# Nanobody substitutions against a Paenibacillus acyltransferase

Target acyltransferase: MTAKWKRKIAGSIKRFLDYYTKDQTMDDKIAKLRKSGMTIGSNVFIYDSMFDAVYPWLITIGNHCTLTRTEILTHDDSLVLINGRRYVAPVNIGDYVFIGRGSIIMPGVTIGSRVIVGSGSIVTKDVADGSVVAGNPAKVIGTVDDVVRKREAGNQLIPYRMKSNLVENDEDEAIAMFVRSWKESNYKSWDLKAN

Starting nanobody: QVQLQESGGGLVQPGGSLRLSCAASGSTSSIIDMGWYRQVPGKERELVATITTKGFTNFADSARGRFTISRGNAKNTVYLQMNNLKPEDTAVYYCWSKSYFPKPPQTWGQGTQVTVSS

The two are predicted to dock like this:
């Protein structure tokens, strides 16, 4: 049996185990993260993200946050071979924070409330309330209020509700929601605060 | 370890105010965050407010705009000022702290009852 065959079998076993151990709802996922020591508020949605496994209790996330393929770090070993010491620092995230896919939050960062972190950003410094930041290192590129005004002026916003079901086929539901949203928009029944 | 002692709870009428205090003692230099959770019988504890050593604050939706949290440096004390209290704010309020090390990283006070009733 070649090494290629062994890796294929191991990959199949891993996919099987991941399916049966996968959290079924966002509530279950959040409960597990809290049990690991993280502080997490209400109405938080975490998709495909990774959290520092060594010091999870150093991570605080407020209310109404969405993290998409986000990595949060609370330690840094870059000096270990120089002086035998590890940097350790907490990460705090406020309320109404959206973190775009592929972003990394460095140890010691405090992100305020009403913040958008652009996809693929490396956040190395504190982010003030109401800011939009992006890049590596992330820099302020605007405000959340400006983004809201721009999108509203362009008629680019539709009602949407974050999904808590992690295992069902989201593609079919997303398509159905899109179709319903377009019909409602064309018949003038939309209200952003309805949800 | 860290020990937390709450005070300031009591009975208040709707629309009234209360100020909760929590004093930390013991290994206080390791404390990162302090704050308040509350619990209604039959429900899980829920976050009310937290404050970091940098003064950054987080609030539950039900508390935002009505409650403020502050930290006194001299005694490692945290204060929760609760204004415009409503009957649904009735709960046992627990002081909470989180530390760098060691496990368990979280510490809870004994709780203080807040009752909002006419």
């Amino acid at each position: 049996m070649t090494a290629k065959w062994k890796r294929k079998i191991a990959g199949s076993i891993k996919r099987f185990l991941d399916y049966y151990t996968k959290d079924q709802t966002m509530d279950d996922k959040i409960a597990k993260l809290r049990k690991s020591g993280m502080t997490i508020g209400s109405n938080v949605f975490i998709y495909d993200s990774m959290f520092d496994a060594v010091y999870p209790w150093l991570i605080t996330i407020g209310n109404h946050c969405t993290l998409t393929r986000t990595e949060i770090l609370t330690h840094d070993d870059s000096l270990v071979l120089i002086n035998g010491r590890r940097y350790v620092a907490p990460v705090n995230i406020g309320d109404y924070v959206f973190i775009g896919r592929g972003s990394i939050i460095m140890p010691g960062v405090t992100i305020g409330s009403r913040v958008i972190v652009g996809s693929g950003s490396i956040v190395t410094k504190d982010v003030a309330d109401g800011s939009v930041v992006a890049g590596n290192p992330a820099k302020v590129i605007g405000t959340v209020d400006d983004v809201v005004r721009k999108r509203e002026a362009g008629n680019q916003l539709i009602p949407y509700r974050m999904k808590s079901n992690l295992v069902e086929n989201d593609e079919d539901e997303a398509i159905a929601m899109f179709v319903r949203s377009w019909k409602e928009s064309n018949y003038k029944s939309w209200d952003l605060k309805a949800n | 370890q860290v020990q937390l002692q709450e005070s300031g709870g009591g009975l208040v009428q709707p629309g009234g105010s209360l100020r909760l205090s929590c004093a930390a003692s013991g290994s206080t230099s390791s404390i990162i965050d302090m704050g308040w959770y509350r619990q209604v019988p039959g429900k899980e504890r829920e976050l009310v407010a937290t404050i970091t050593t940098k003064g950054f604050t987080n609030f539950a939706d039900s508390a935002r705009g009505r409650f403020t949290i502050s930290r006194g440096n001299a005694k490692n004390t945290v204060y929760l000022q609760m204004n415009n209290l409503k009957p649904e704010d009735t709960a046992v309020y627990y002081c909470w702290s989180k530390s760098y090390f060691p496990k368990p990283p979280q510490t809870w006070g004994q709780g203080t009852q807040v009752t909002v009733s006419s």

The site ran from the target's helical Trp57 and Leu58, across strand residue Thr60, to loops bearing Asp95, Thr110 and Asp126. The nanobody's CDR3 gathered around target Trp57, CDR1 met target Leu58 and Thr60, and CDR2 and the adjoining framework reached the loops.

All structures and binding outcomes were computed, not measured. Each mutant was made from the incumbent, the best design so far, and compared with it. Numbering is sequential along each chain, and residues belong to the binder unless marked as the target's.

## Mutant 1

With tyrosine in place of Phe56, the nanobody looked like neither a better nor a worse predicted binder, so the starting design stayed. Both CDR2 rings rested against target Thr110 and Gly112. Contacts with target Gly94 and Leu58 disappeared, perhaps offset by a new hydrogen bond from the Phe59 backbone to target Asp95.

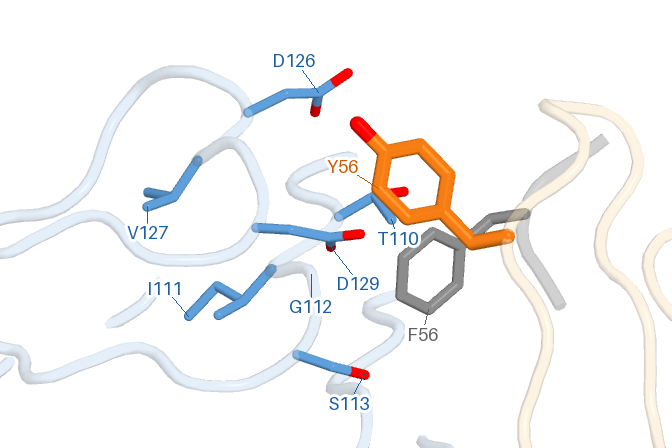
Tyrosine (orange) in place of Phe56 (gray), with target residues in blue, including Thr110 and Gly112. In every panel, a dashed line is a polar contact in that particular model; only those that persist from model to model count as bonds in the text.

## Mutant 2

With serine in place of Tyr100, interaction with the target was predicted to be disfavored. The CDR3 tyrosine had lain against target Leu58, Val88 and Pro90, while its backbone bonded to target Trp57. The mutant could not be placed reliably, but serine was probably too small and polar to cover that hydrophobic patch.

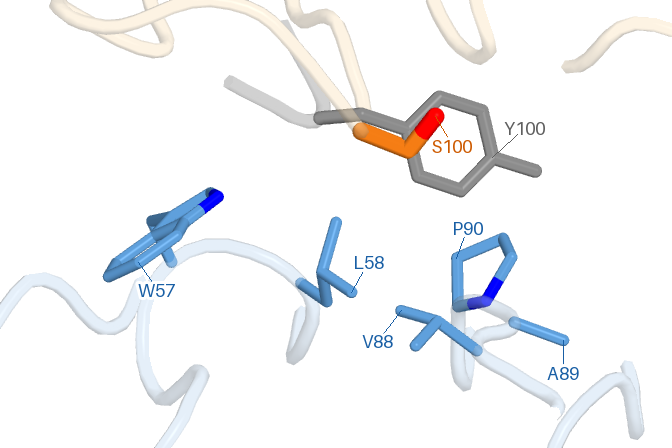
Serine in place of Tyr100, near target Leu58, Val88 and Pro90.

## Mutant 3

Asparagine in place of Asp33 was predicted to make the binder far more potent, and this mutant became the incumbent. The CDR1 aspartate had hydrogen-bonded to target Thr60, whereas asparagine bonded to both target Thr60 and Asn92. An amide donates as well as accepts hydrogen bonds, which may suit this polar pair. Asn58 also gained a bond to the backbone of target Ile93.

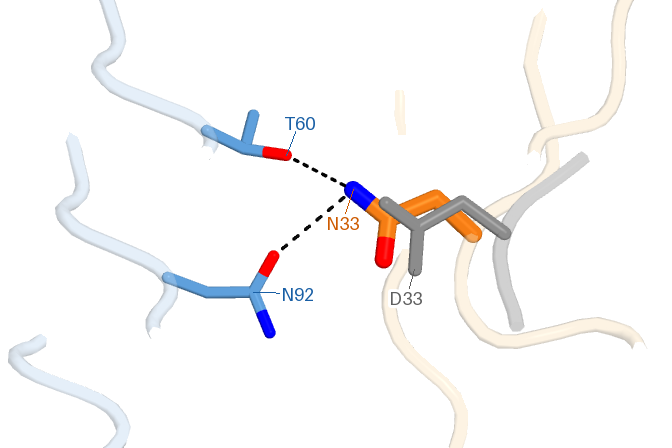
Asparagine in place of Asp33, near target Thr60 and Asn92.

## Mutant 4

Isoleucine in place of Asn58 seemed unfavorable to modelled binding. The CDR2 asparagine had touched target Gly94 and bonded to target Asp95 and the target Ile93 backbone. Isoleucine, whose side chain cannot hydrogen-bond, met only target Gly62. Asn33 also lost its bond to target Asn92, suggesting a wider disturbance.

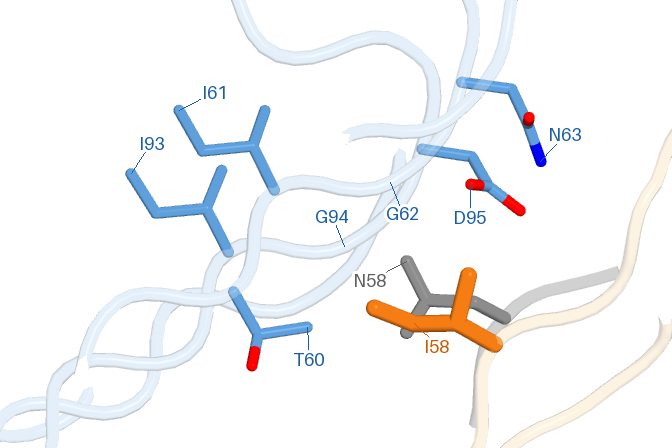
Isoleucine in place of Asn58, near target Gly62, Ile93 and Asp95.

## Mutant 5

With asparagine in place of Lys98 and tryptophan in place of Pro102, the interface was expected to be far less stable. In CDR3, Lys98 had hydrogen-bonded to target Thr39 and Thr60 and to the backbones of target Trp57 and Ile59, while Pro102 leaned on that tryptophan. No dependable complex emerged. Lost reach at 98, added bulk at 102, or both could have been responsible.

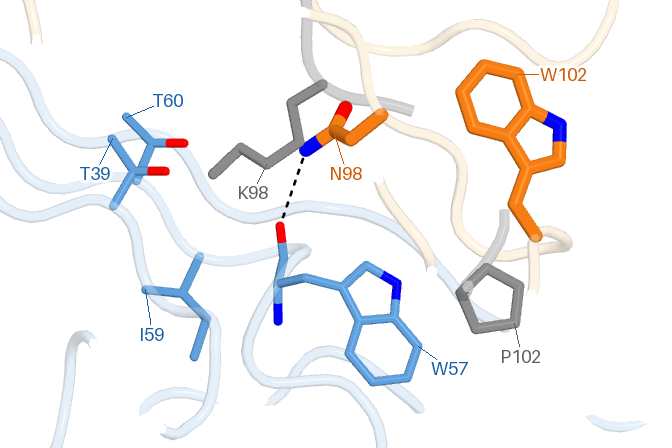
Asparagine in place of Lys98 and tryptophan in place of Pro102, near target Thr39, Trp57 and Thr60.

## Mutant 6

Asparagine in place of Thr52 made the binder superior in predicted binding and was carried forward. This CDR2 position kept its contact with target Asn92 and added a hydrogen bond to target Thr110, plausibly because the amide reached farther than the hydroxyl. Elsewhere, Asn58, Lys98 and Tyr100 gained packing against target Gly62, Trp57 and Val88, respectively.

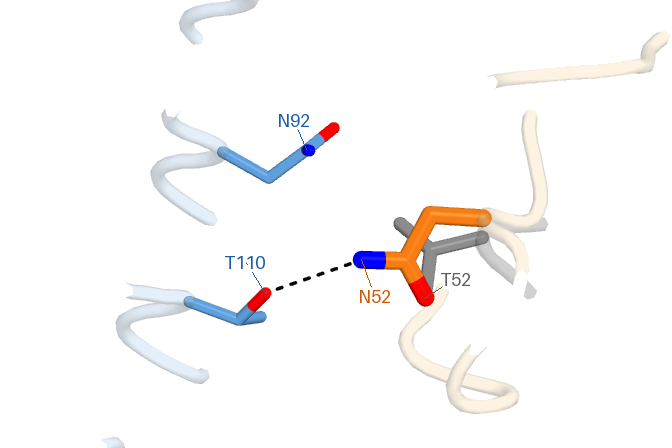
Asparagine in place of Thr52, near target Asn92 and Thr110.

## Mutant 7

The mutant with histidine in place of Asn52 looked like a far worse predicted binder than the incumbent. Histidine still touched target Asn92 but made no bond to target Thr110, and other binder residues lost packing against target Leu58, Gly62 and Val88. The bulkier ring may have unsettled the surrounding fit.

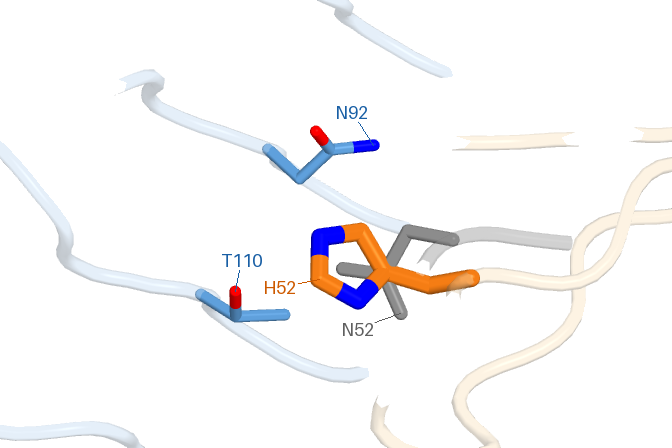
Histidine in place of Asn52, near target Asn92 and Thr110.

## Mutant 8

With alanine in place of Asn33 and tyrosine in place of Asn58, the computed interaction was strongly disfavored. Alanine gave up the bonds to target Thr60 and Asn92 and held no lasting contact. Tyrosine lay against target Ile93 and Gly94, where asparagine had met target Gly62, Gly94 and Asp95. The lost bonds offered a likely explanation, though the two effects could not be separated.

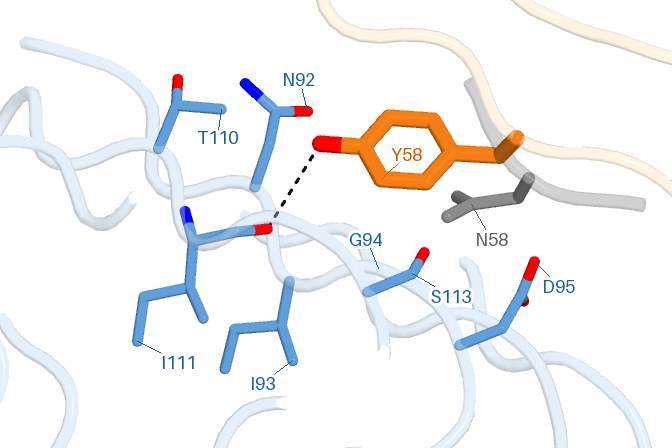
Tyrosine in place of Asn58, near target Ile93, Gly94 and Asp95.

## Mutant 9

Proline in place of Trp96, together with leucine in place of Tyr100, was predicted to make the binder far less potent. Trp96 had rested on target Thr39, and Tyr100 on target Leu58, Val88 and Pro90. The mutant's placement was uncertain. Proline may have distorted the base of CDR3, or leucine may have covered the patch poorly.

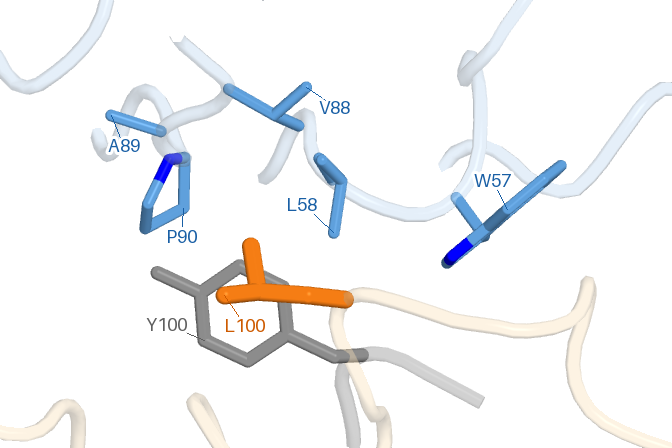
Leucine in place of Tyr100, near target Leu58, Val88 and Pro90.

## Mutant 10

Threonine in place of Asn33 appeared unfavorable to predicted binding. The hydrogen bonds to target Thr60 and Asn92 gave way to a glancing contact with the latter. Polarity alone seemed insufficient, as the shorter side chain probably could not span both partners.

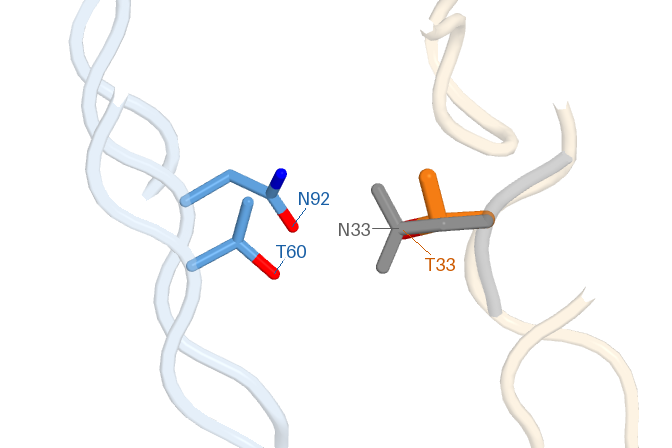
Threonine in place of Asn33, near target Thr60 and Asn92.

## Mutant 11

With leucine in place of Trp96, the modelled interface was plausibly less stable. Tryptophan had touched target Thr39, whereas leucine found no consistent partner. Leu47 picked up that contact, but Asn33 lost both its hydrogen bonds, so the large ring may have helped seat the neighboring loops.

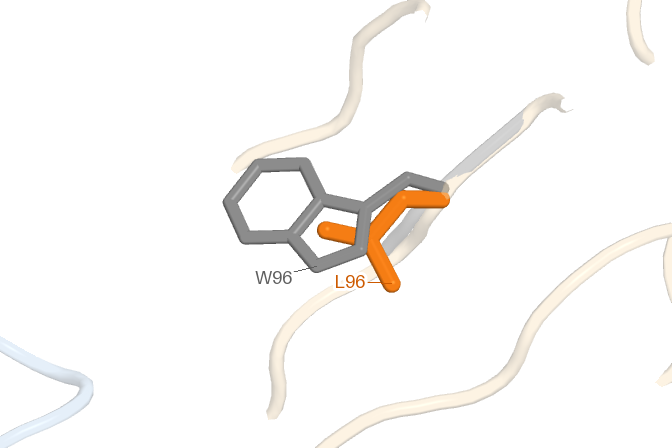
Leucine in place of Trp96, with the old binder laid onto the new pose and no target residue close enough to draw.

## Mutant 12

Serine in place of Asn52 left the binder inferior to the incumbent in computed binding. Serine only grazed target Asn92 and lacked the bond to target Thr110, presumably for want of reach. Phe56 gained packing, but Asn33 lost its bond to target Asn92 and Ile32 parted from target Pro90.

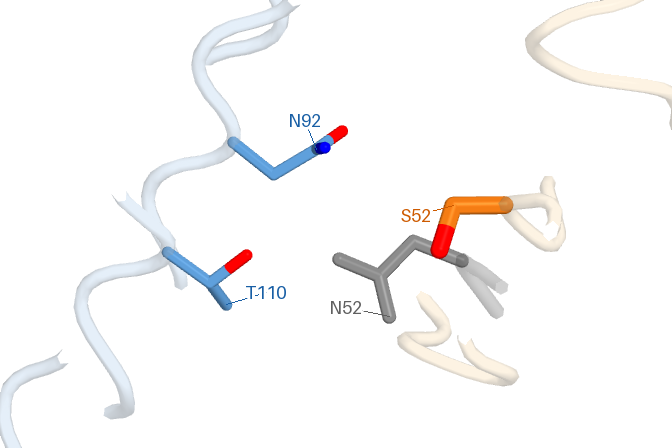
Serine in place of Asn52, near target Asn92 and Thr110.

## Mutant 13

The mutant with alanine in place of Phe56 and glutamine in place of Phe101 looked like a better predicted binder and became the incumbent. Phe56 had lain against target Thr110, Ile111 and Gly112, while alanine merely brushed target Asn92 and Thr110. Position 101 in CDR3 skimmed target Trp57 both before and after. These contacts did not explain the gain, and neither substitution could be credited alone.

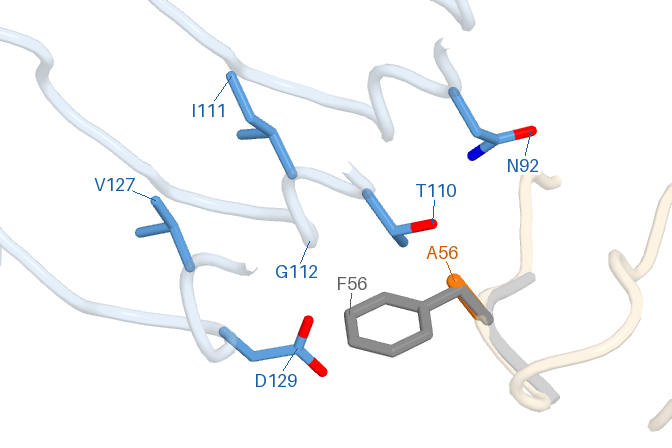
Alanine in place of Phe56, near target Asn92, Thr110 and Gly112.

## Mutant 14

With threonine in place of Pro102, interaction was predicted to be disfavored. Both residues sat against target Trp57, so the contacts left the result unexplained. Proline restricts the backbone and may have helped CDR3 hold its shape.

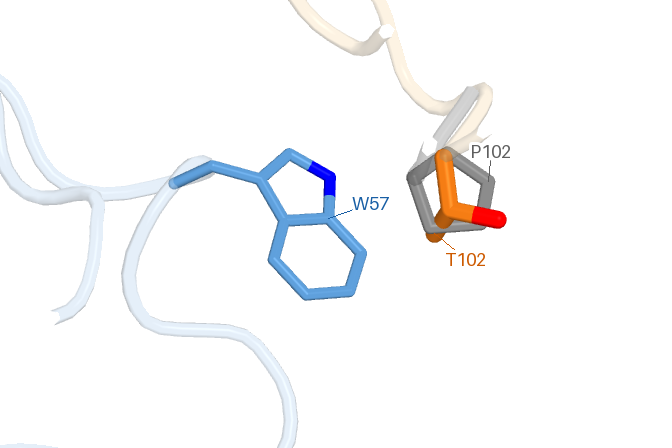
Threonine in place of Pro102, near target Trp57.

## Mutant 15

Lysine in place of Asn33, with alanine in place of Pro105, was expected to render the binder far less potent. Asn33 had bridged target Thr60 and Asn92, and Pro105 in CDR3 had pressed against target Trp57. No trustworthy arrangement was found. A long, charged side chain may have fitted the polar pair badly, and losing proline may have loosened the loop.

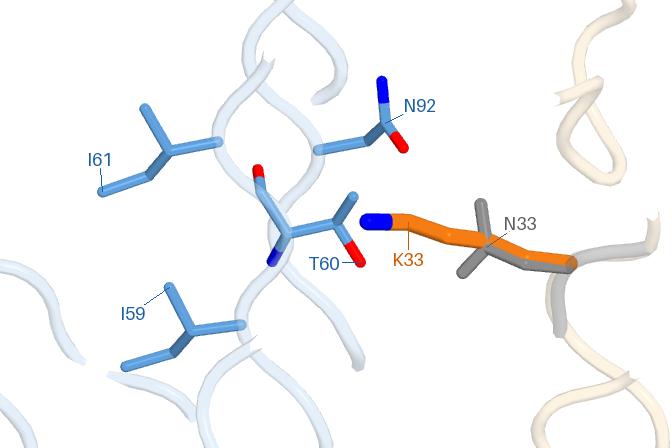
Lysine in place of Asn33, with the mutant laid onto the earlier design's pose, near target Thr60 and Asn92.

## Mutant 16

Valine in place of Ile32, combined with arginine in place of Lys98, seemed highly unfavorable to modelled binding. Ile32 in CDR1 had covered target Leu58 and Pro90, and Lys98 had bonded to target Thr39, Thr60 and nearby backbone. The new contacts could not be read with confidence. Valine may have fallen short, or arginine's broad tip may have fitted poorly despite keeping the charge.

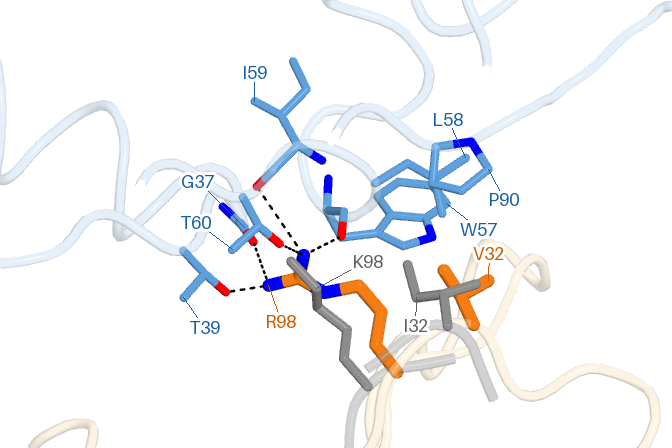
Arginine in place of Lys98 and valine in place of Ile32, near target Thr39, Leu58, Thr60 and Pro90.

## The final design and what this target wants

The best design was mutant 13: QVQLQESGGGLVQPGGSLRLSCAASGSTSSIINMGWYRQVPGKERELVATINTKGATNFADSARGRFTISRGNAKNTVYLQMNNLKPEDTAVYYCWSKSYQPKPPQTWGQGTQVTVSS

It carried asparagine in place of both Asp33 and Thr52, alanine in place of Phe56 and glutamine in place of Phe101. Its interface was modelled with confidence, and its predicted binding was far better than that of the start.

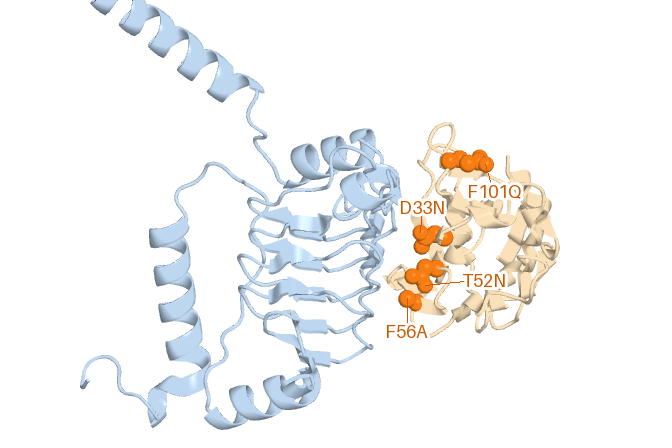
The final complex, with the target pale blue, the binder pale orange and side chains that differ from the start as orange spheres.

The predictions favored asparagine along the polar middle of the site: at 33 to bridge target Thr60 and Asn92, at 52 to reach target Thr110, and at 58 beside target Gly94 and Asp95. In CDR3 they favored keeping the large ring of Trp96, the hydrogen-bonding amine of Lys98, Tyr100 over the hydrophobic patch and Pro102 against target Trp57. The evidence for Lys98, like that for the nonpolar Ile32 and Pro105, came only from contacts and paired substitutions.

Salt bridges from Lys54 to target Asp126 and from Arg64 to target Asp95 persisted untested, as did hydrogen bonds from Phe59 and Asp61. The rings at 56 and 101 were dispensable when replaced together. The predictions argued against shortening or enlarging the side chain at 52, putting aspartate or threonine at 33 or isoleucine at 58, and trading away the rings at 96 and 100.